A binder for this site on aldoketomutase has to solve two chemical problems at once. The target's strands display nonpolar side chains, several of them aromatic, among lysines and acidic residues. Covering the nonpolar surface displaces water favorably, but covering a charge is costly unless it finds a partner.

Target sequence: MAKAIHTMIRVLDEARSIDFYTRAFGLEVAQRLDFETFTLVYLSNADAPFEVELTVNKGRAEPYALGDGYGHLAVSVADLDSEHDRLGALGLNPKKIVEFSRDGSLIARFFFIEDPDGYKVEVLQRGGRFQ

Starting design, an 83-residue helical minibinder: GPGLSQQENAIALTRALIANGVVRDRYLDKFTDDVQAHRRKGWISNANYDLLIELVYFVQLNDRDPALARARAEEVLRELEAQ

Co-folded model of the target and the binder:
Amino acid sequence: MAKAIHTMIRVLDEARSIDFYTRAFGLEVAQRLDFETFTLVYLSNADAPFEVELTVNKGRAEPYALGDGYGHLAVSVADLDSEHDRLGALGLNPKKIVEFSRDGSLIARFFFIEDPDGYKVEVLQRGGRFQ
Amino acid sequence: GPGLSQQENAIALTRALIANGVVRDRYLDKFTDDVQAHRRKGWISNANYDLLIELVYFVQLNDRDPALARARAEEVLRELEAQ
């Protein structure tokens, strides 16, 4: 039985991305592996073992083309309204909260936020299937 | 608005989204706000709320494919007009 243990994104600026994921989601550097031509940074916290892996290619100056097939990372938070307010106050420009429903039943409450390299993160109210 | 039927309000919101380019973040945010406010005020039906909020999510999922996002918004408009 496989476990999902991380997802990887390529980022232009190590410090900028660490700052975003720390301030936005309370992730911390769990490990940093510095190689000759690239650096790997693993971000997580005590709430879950799953990690965001940052790949920083040394010398790369041009933004990555994300294409039309990129999806998003999803995170859950204990209080969506409080986190939305906090992220807005930090100037991180979260999108409006969406109350997603079907047949009159609420499926999810969430908003999107974009990291410094353009990667979208879906932030969901913890509950139901979104633990 | 308060001077329109629930159907007319849903049509007006959807036409505004299409006119403003569908995938443009600023206008999609405004559309999302307006749809949710209209639901709270009873200015759109629950069924049409569900339709429009599904459109919001479809556009968010497909923001890098503007033609697909626009085609869906136009399809939703036709569905609303046929009610």

All structures here are computed, and each substitution's effect is inferred from the predicted interface rather than measured.

At the start, binder helix 2 makes mostly polar contacts along target K95 to E99. Helix 3 lies across target V98, F100, F110 and F112, and the following loop reaches target L66, D68 and K120. Each step modifies the incumbent, the best design so far.

## Step 1: Y57R and Q60L

Substituting Y57R and Q60L in helix 3 makes the modelled interaction stronger. At binder position 57, a hydrogen bond to target E122 becomes a salt bridge, and arginine still lies against target F100 and F110, though no longer F112. L60 keeps glutamine's contact with target F112 and its backbone hydrogen bond to K120, while adding packing against K95 and F110.

Charge pairing and nonpolar coverage could both contribute, but their effects cannot be separated here. Both substitutions enter the incumbent.

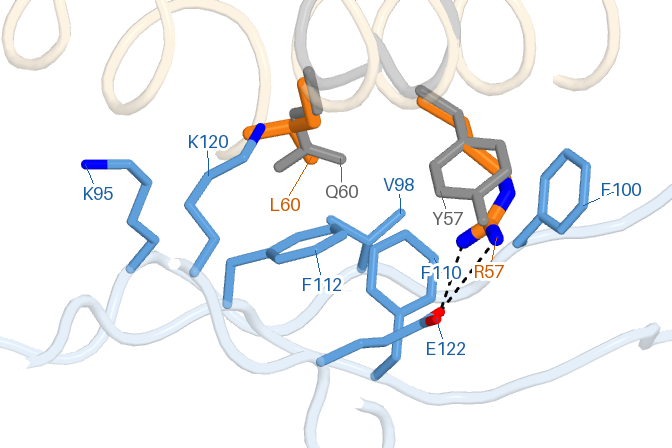
Y57R and Q60L, with old side chains gray, new ones orange, and target residues, including F100, F110, F112 and E122, blue. The close-ups each come from a single predicted structure, whose polar contacts are dashed; the text follows the consensus of the predictions, so the two can differ.

## Step 2: D33Y and R64Q

With D33Y in helix 2 and R64Q in the loop after helix 3, predicted binding is weaker. Binder D33 forms a salt bridge with target K96, which tyrosine only grazes. Q64 gives up arginine's packing against target L66 and D68 for a hydrogen bond to K120. Either loss could account for the decline.

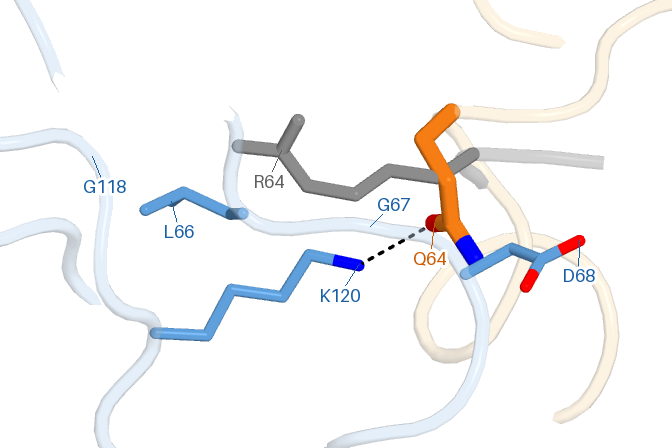
R64Q beside target L66, D68 and K120.

## Step 3: R39K and D63K

The pair R39K and D63K leaves the modelled interaction much weaker. In helix 2, K39 fails to keep arginine's salt bridge to target E99. In the loop, reversing the charge at binder position 63 removes the bridge to target K120 and puts a positive group near K95. Binder L60 also loses its contacts with target F110 and K120, so the damage may extend beyond electrostatics.

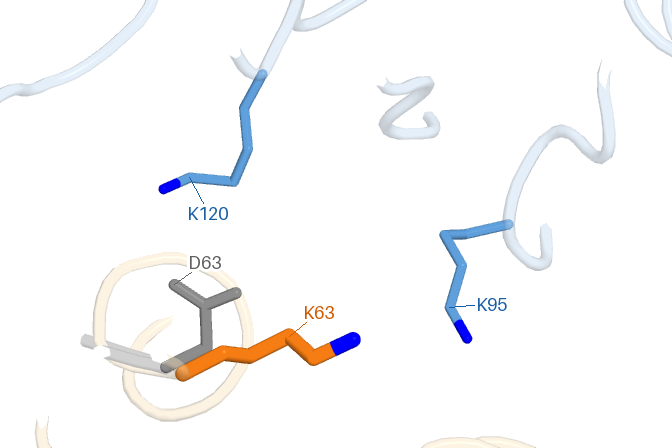
D63K with target K95 and K120.

## Step 4: G1D

G1D, at the binder's amino terminus, leaves predicted binding essentially unchanged. Neither residue makes a lasting contact with the target, and the incumbent keeps its glycine.

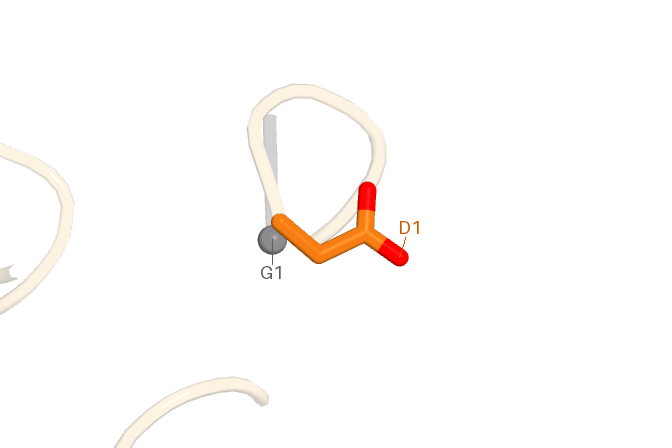
G1D, with no target residue near enough to draw.

## Step 5: L60W and R64I

When L60W is combined with R64I, predicted binding is far weaker. Tryptophan touches target K95 and F112 but loses the F110 contact and the backbone hydrogen bond to K120. I64 meets target G67 instead of L66 and D68.

Elsewhere, binder R57 leaves target F100, and binder D25 loses its salt bridge to target K95. These shifts suggest that the bulky indole fits poorly, although the loop substitution may share responsibility.

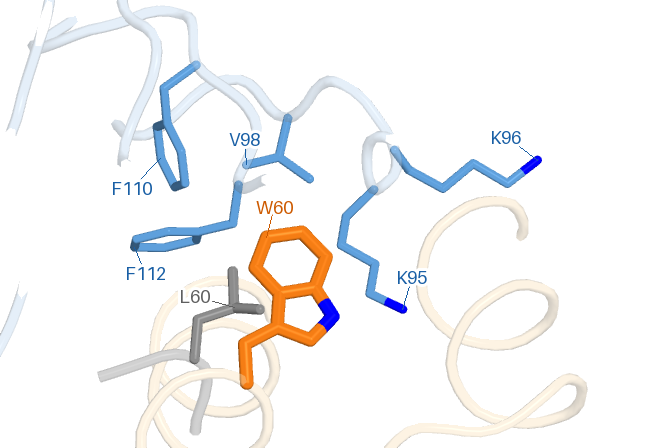
L60W among target K95, V98, F110 and F112.

## Step 6: Y49Q and L61I

Two helix 3 substitutions, Y49Q and L61I, make the modelled interaction much weaker. Binder Y49 hydrogen-bonds to the backbone of target E99, whereas the shorter glutamine hardly reaches that residue. I61 sits against target F112 more consistently than leucine does. The lost hydrogen bond is a plausible cause, as is placing a β-branched side chain in the helix.

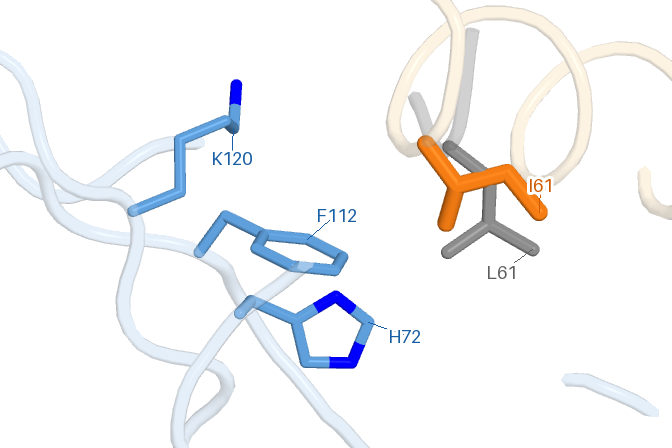
L61I near target H72, F112 and K120.

## Step 7: L60N

Predicted binding is weaker with L60N alone. Asparagine stays against target F112 and hydrogen-bonds to K95, but the packing against F110 and the backbone bond to K120 disappear. A small amide seems a poor replacement for leucine beside aromatic rings.

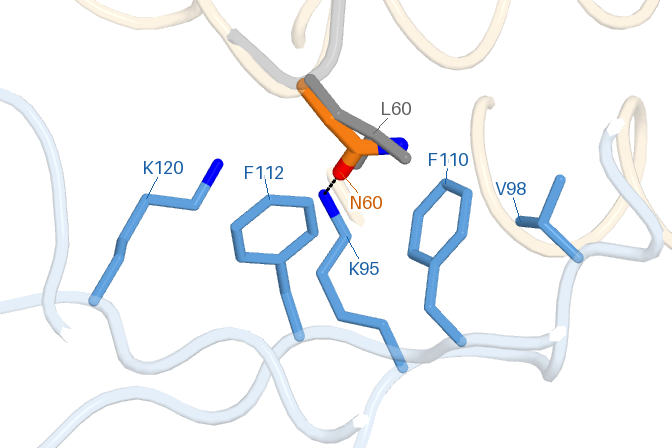
L60N with target K95, F110, F112 and K120.

## Step 8: I53H and E54Q

After I53H and E54Q in helix 3, the modelled interaction gets far weaker. Binder I53 spans target V98 and F100; histidine keeps V98 but trades F100 for a hydrogen bond to the E99 backbone. Q54 remains on target F100 and adds a bond to the S101 backbone.

Meanwhile, binder Q36 and Y49 both lose their bonds to the backbone of target E99. The new polar contacts apparently fail to repay the lost packing and the disturbed network.

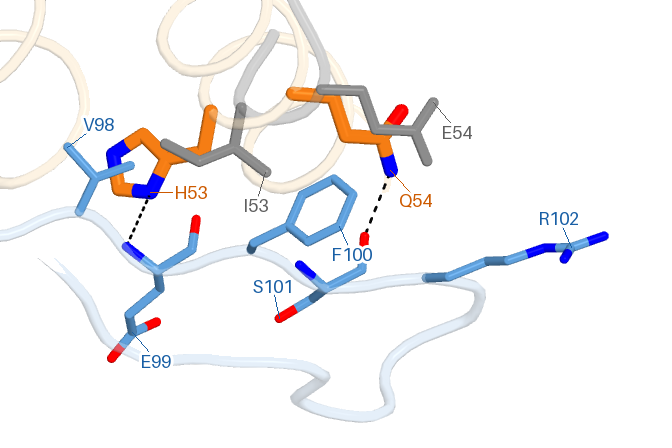
I53H and E54Q along target V98 to R102.

## Step 9: L60E

L60E gives weaker predicted binding. Glutamate forms a salt bridge with target K95 and preserves both the F112 contact and the backbone bond to K120, yet it misses F110. The ion pair probably cannot offset lost nonpolar contact and the cost of partly dehydrating a carboxylate.

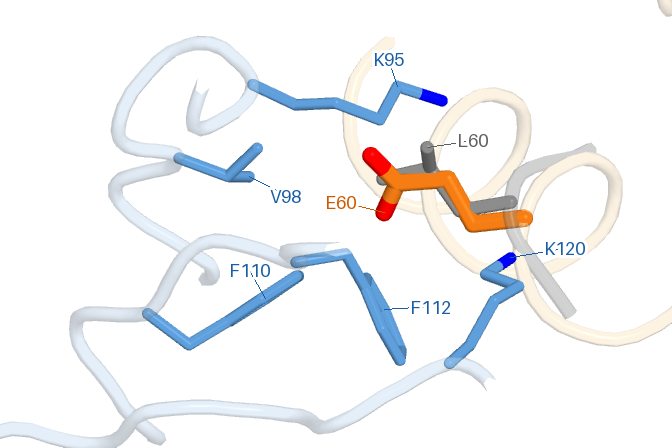
L60E beside target K95, F110 and F112.

## Step 10: L60D

With L60D, the modelled interaction gets much weaker. Aspartate makes the same contacts as glutamate and likewise misses target F110, so contacts alone do not explain the larger penalty. Its shorter reach and lower helix propensity may matter.

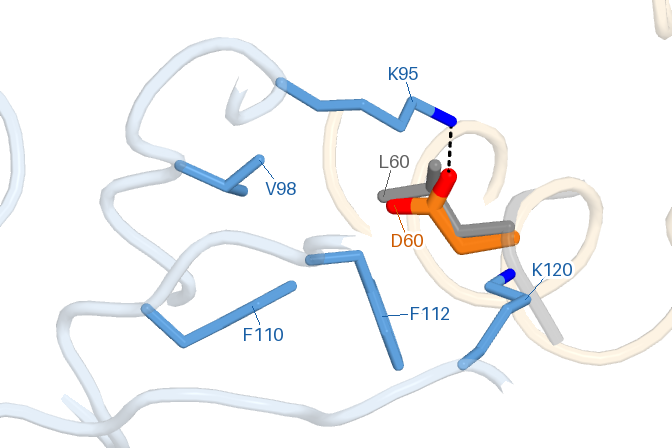
L60D beside target K95, F110 and F112.

## Step 11: R64G

The loop substitution R64G makes predicted binding weaker. Glycine has no side chain to lay against target L66 and D68, and binder L60 loses its backbone bond to target K120. Arginine may therefore both supply contact surface and steady the end of helix 3.

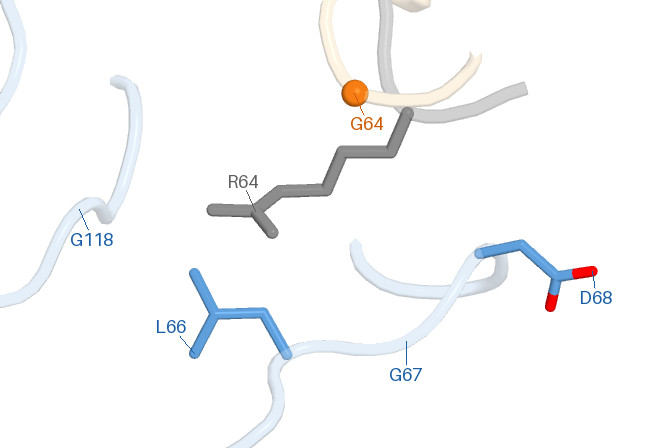
R64G near target L66, G67 and D68.

## Step 12: D63Y

D63Y, in the same loop, yields a weaker modelled interaction. Tyrosine rests against target K120 but cannot replace aspartate's salt bridge, and binder L60 loses its backbone bond to that lysine. Together with step 3, this suggests a preference for negative charge at binder position 63.

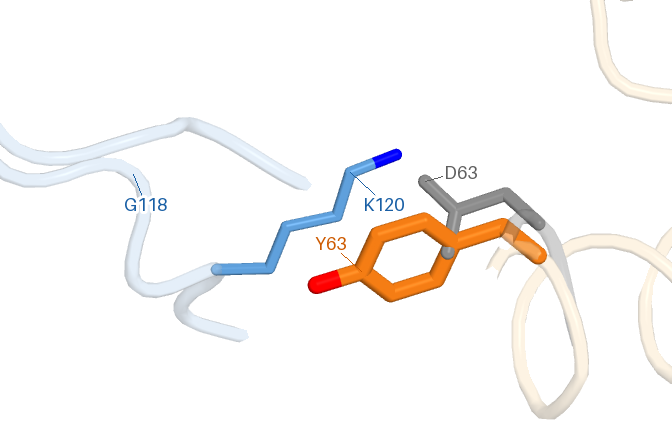
D63Y with target G118 and K120.

## Step 13: T32I

With T32I in helix 2, predicted binding is stronger. Threonine only skims target K96, I97 and V98, whereas isoleucine settles against K96 and V98. Binder V56 also gains contact with target V98, although binder L60 no longer packs against target K95.

Isoleucine keeps threonine's branching while replacing the hydroxyl with an ethyl group, which plausibly suits a valine and the hydrocarbon stem of a lysine. T32I joins the incumbent.

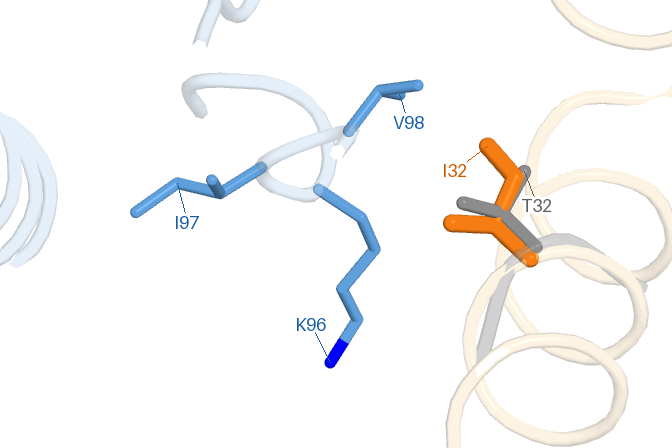
T32I against target K96, I97 and V98.

## Step 14: K30R and E75A

Combining K30R in helix 2 with E75A in helix 4 makes the modelled interaction weaker. Neither position engages the target steadily before or after, so the contacts offer no explanation.

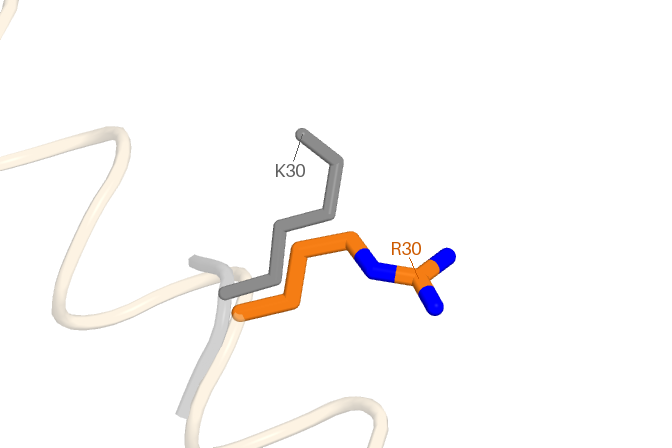
K30R, with no target residue within drawing range.

## Step 15: E54Q and R57L

Predicted binding is weaker after E54Q and R57L. Helix 3 loses the salt bridges from binder E54 to target R102 and from binder R57 to target E122. Both new residues touch target F100, and leucine retains F110, which suggests that nonpolar contact alone does not replace the charge pairing.

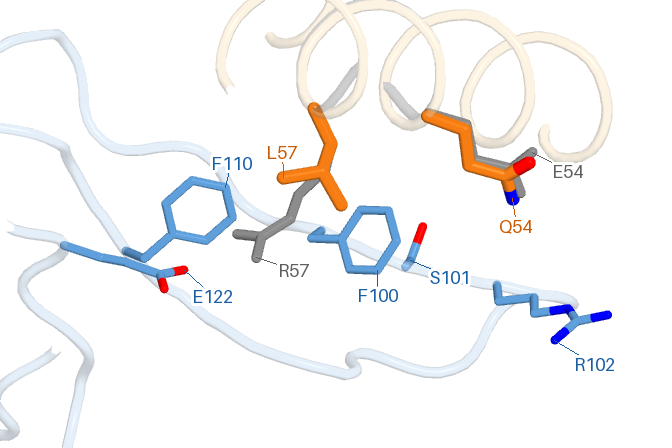
E54Q and R57L with target F100, R102, F110 and E122.

## Step 16: A47R

A47R, early in helix 3, leaves the modelled interaction weaker. Neither side chain holds a target contact, so the effect is probably indirect. Nearby, binder D50 loses its bond to the backbone of target G104 and sits close to the like-charged target D103. Binder R64 also loses contact with target D68.

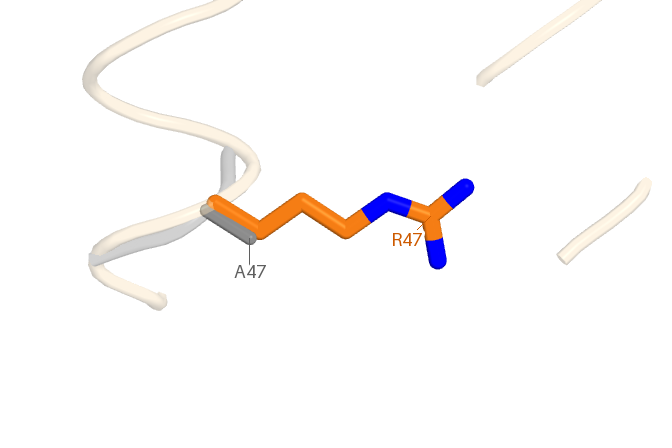
A47R, with no target residue close enough to show.

## Step 17: V23T

With V23T in a binder loop, predicted binding stays about the same. Neither residue has a stable target partner. Binder R64 gains a hydrogen bond to the backbone of target G67 without evident benefit, and the incumbent stands.

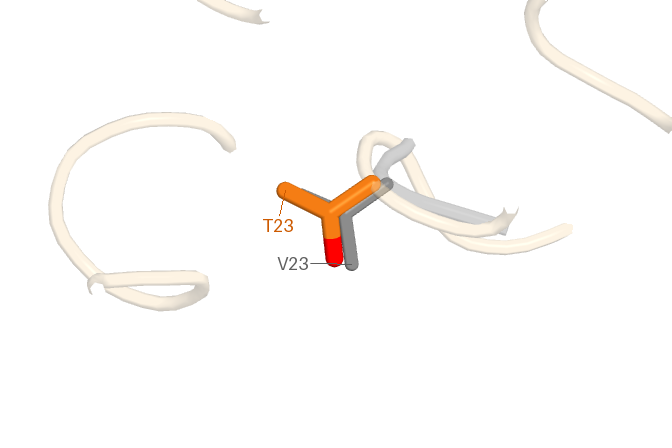
V23T, with no target residue near enough to appear.

## What the predictions favor

The best design carries T32I, Y57R and Q60L. Its predicted binding is much stronger than that of the starting design, and its interface is modelled with confidence.

Final sequence: GPGLSQQENAIALTRALIANGVVRDRYLDKFIDDVQAHRRKGWISNANYDLLIELVRFVLLNDRDPALARARAEEVLRELEAQ

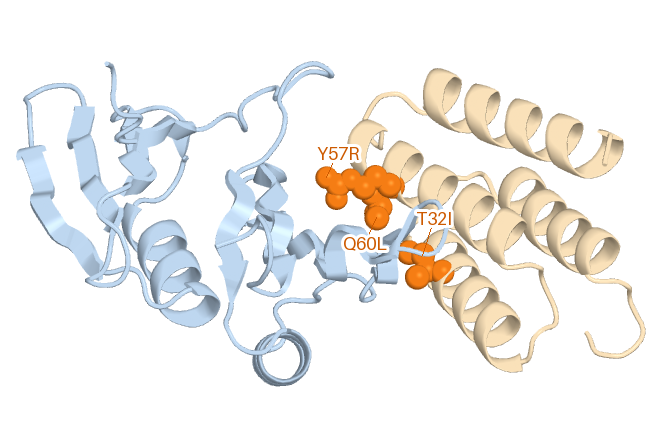
The final complex, with the target pale blue, the binder pale orange, and the side chains from T32I, Y57R and Q60L as orange spheres.

The predictions favor an aliphatic center, with binder I32, I53 and V56 around target V98, I53 also on target F100, and L60 across target F110 and F112. Position 60 is the best tested, and of the residues tried there only leucine packs against target F110. At binder position 57, arginine combines packing on the aromatic rings with a salt bridge to target E122.

Around this center, the modelled interface pairs binder acids with target bases: D25 with K95, D33 with K96, E54 with R102 and D63 with K120. Binder Q36, Y49 and D50 hydrogen-bond to the target backbone, and the long side chain of binder R64 covers target L66 and D68. Several of these positions are untested or changed only in pairs, so their individual importance is less certain.

The predictions argue against polar or acidic residues at binder position 60, and probably very bulky ones too. They also disfavor removing the acid at binder position 63, truncating R64, or disturbing the bonds to the backbone of target E99. A new hydrogen bond or salt bridge should not be expected to help when it costs packing on the target's aromatic rings.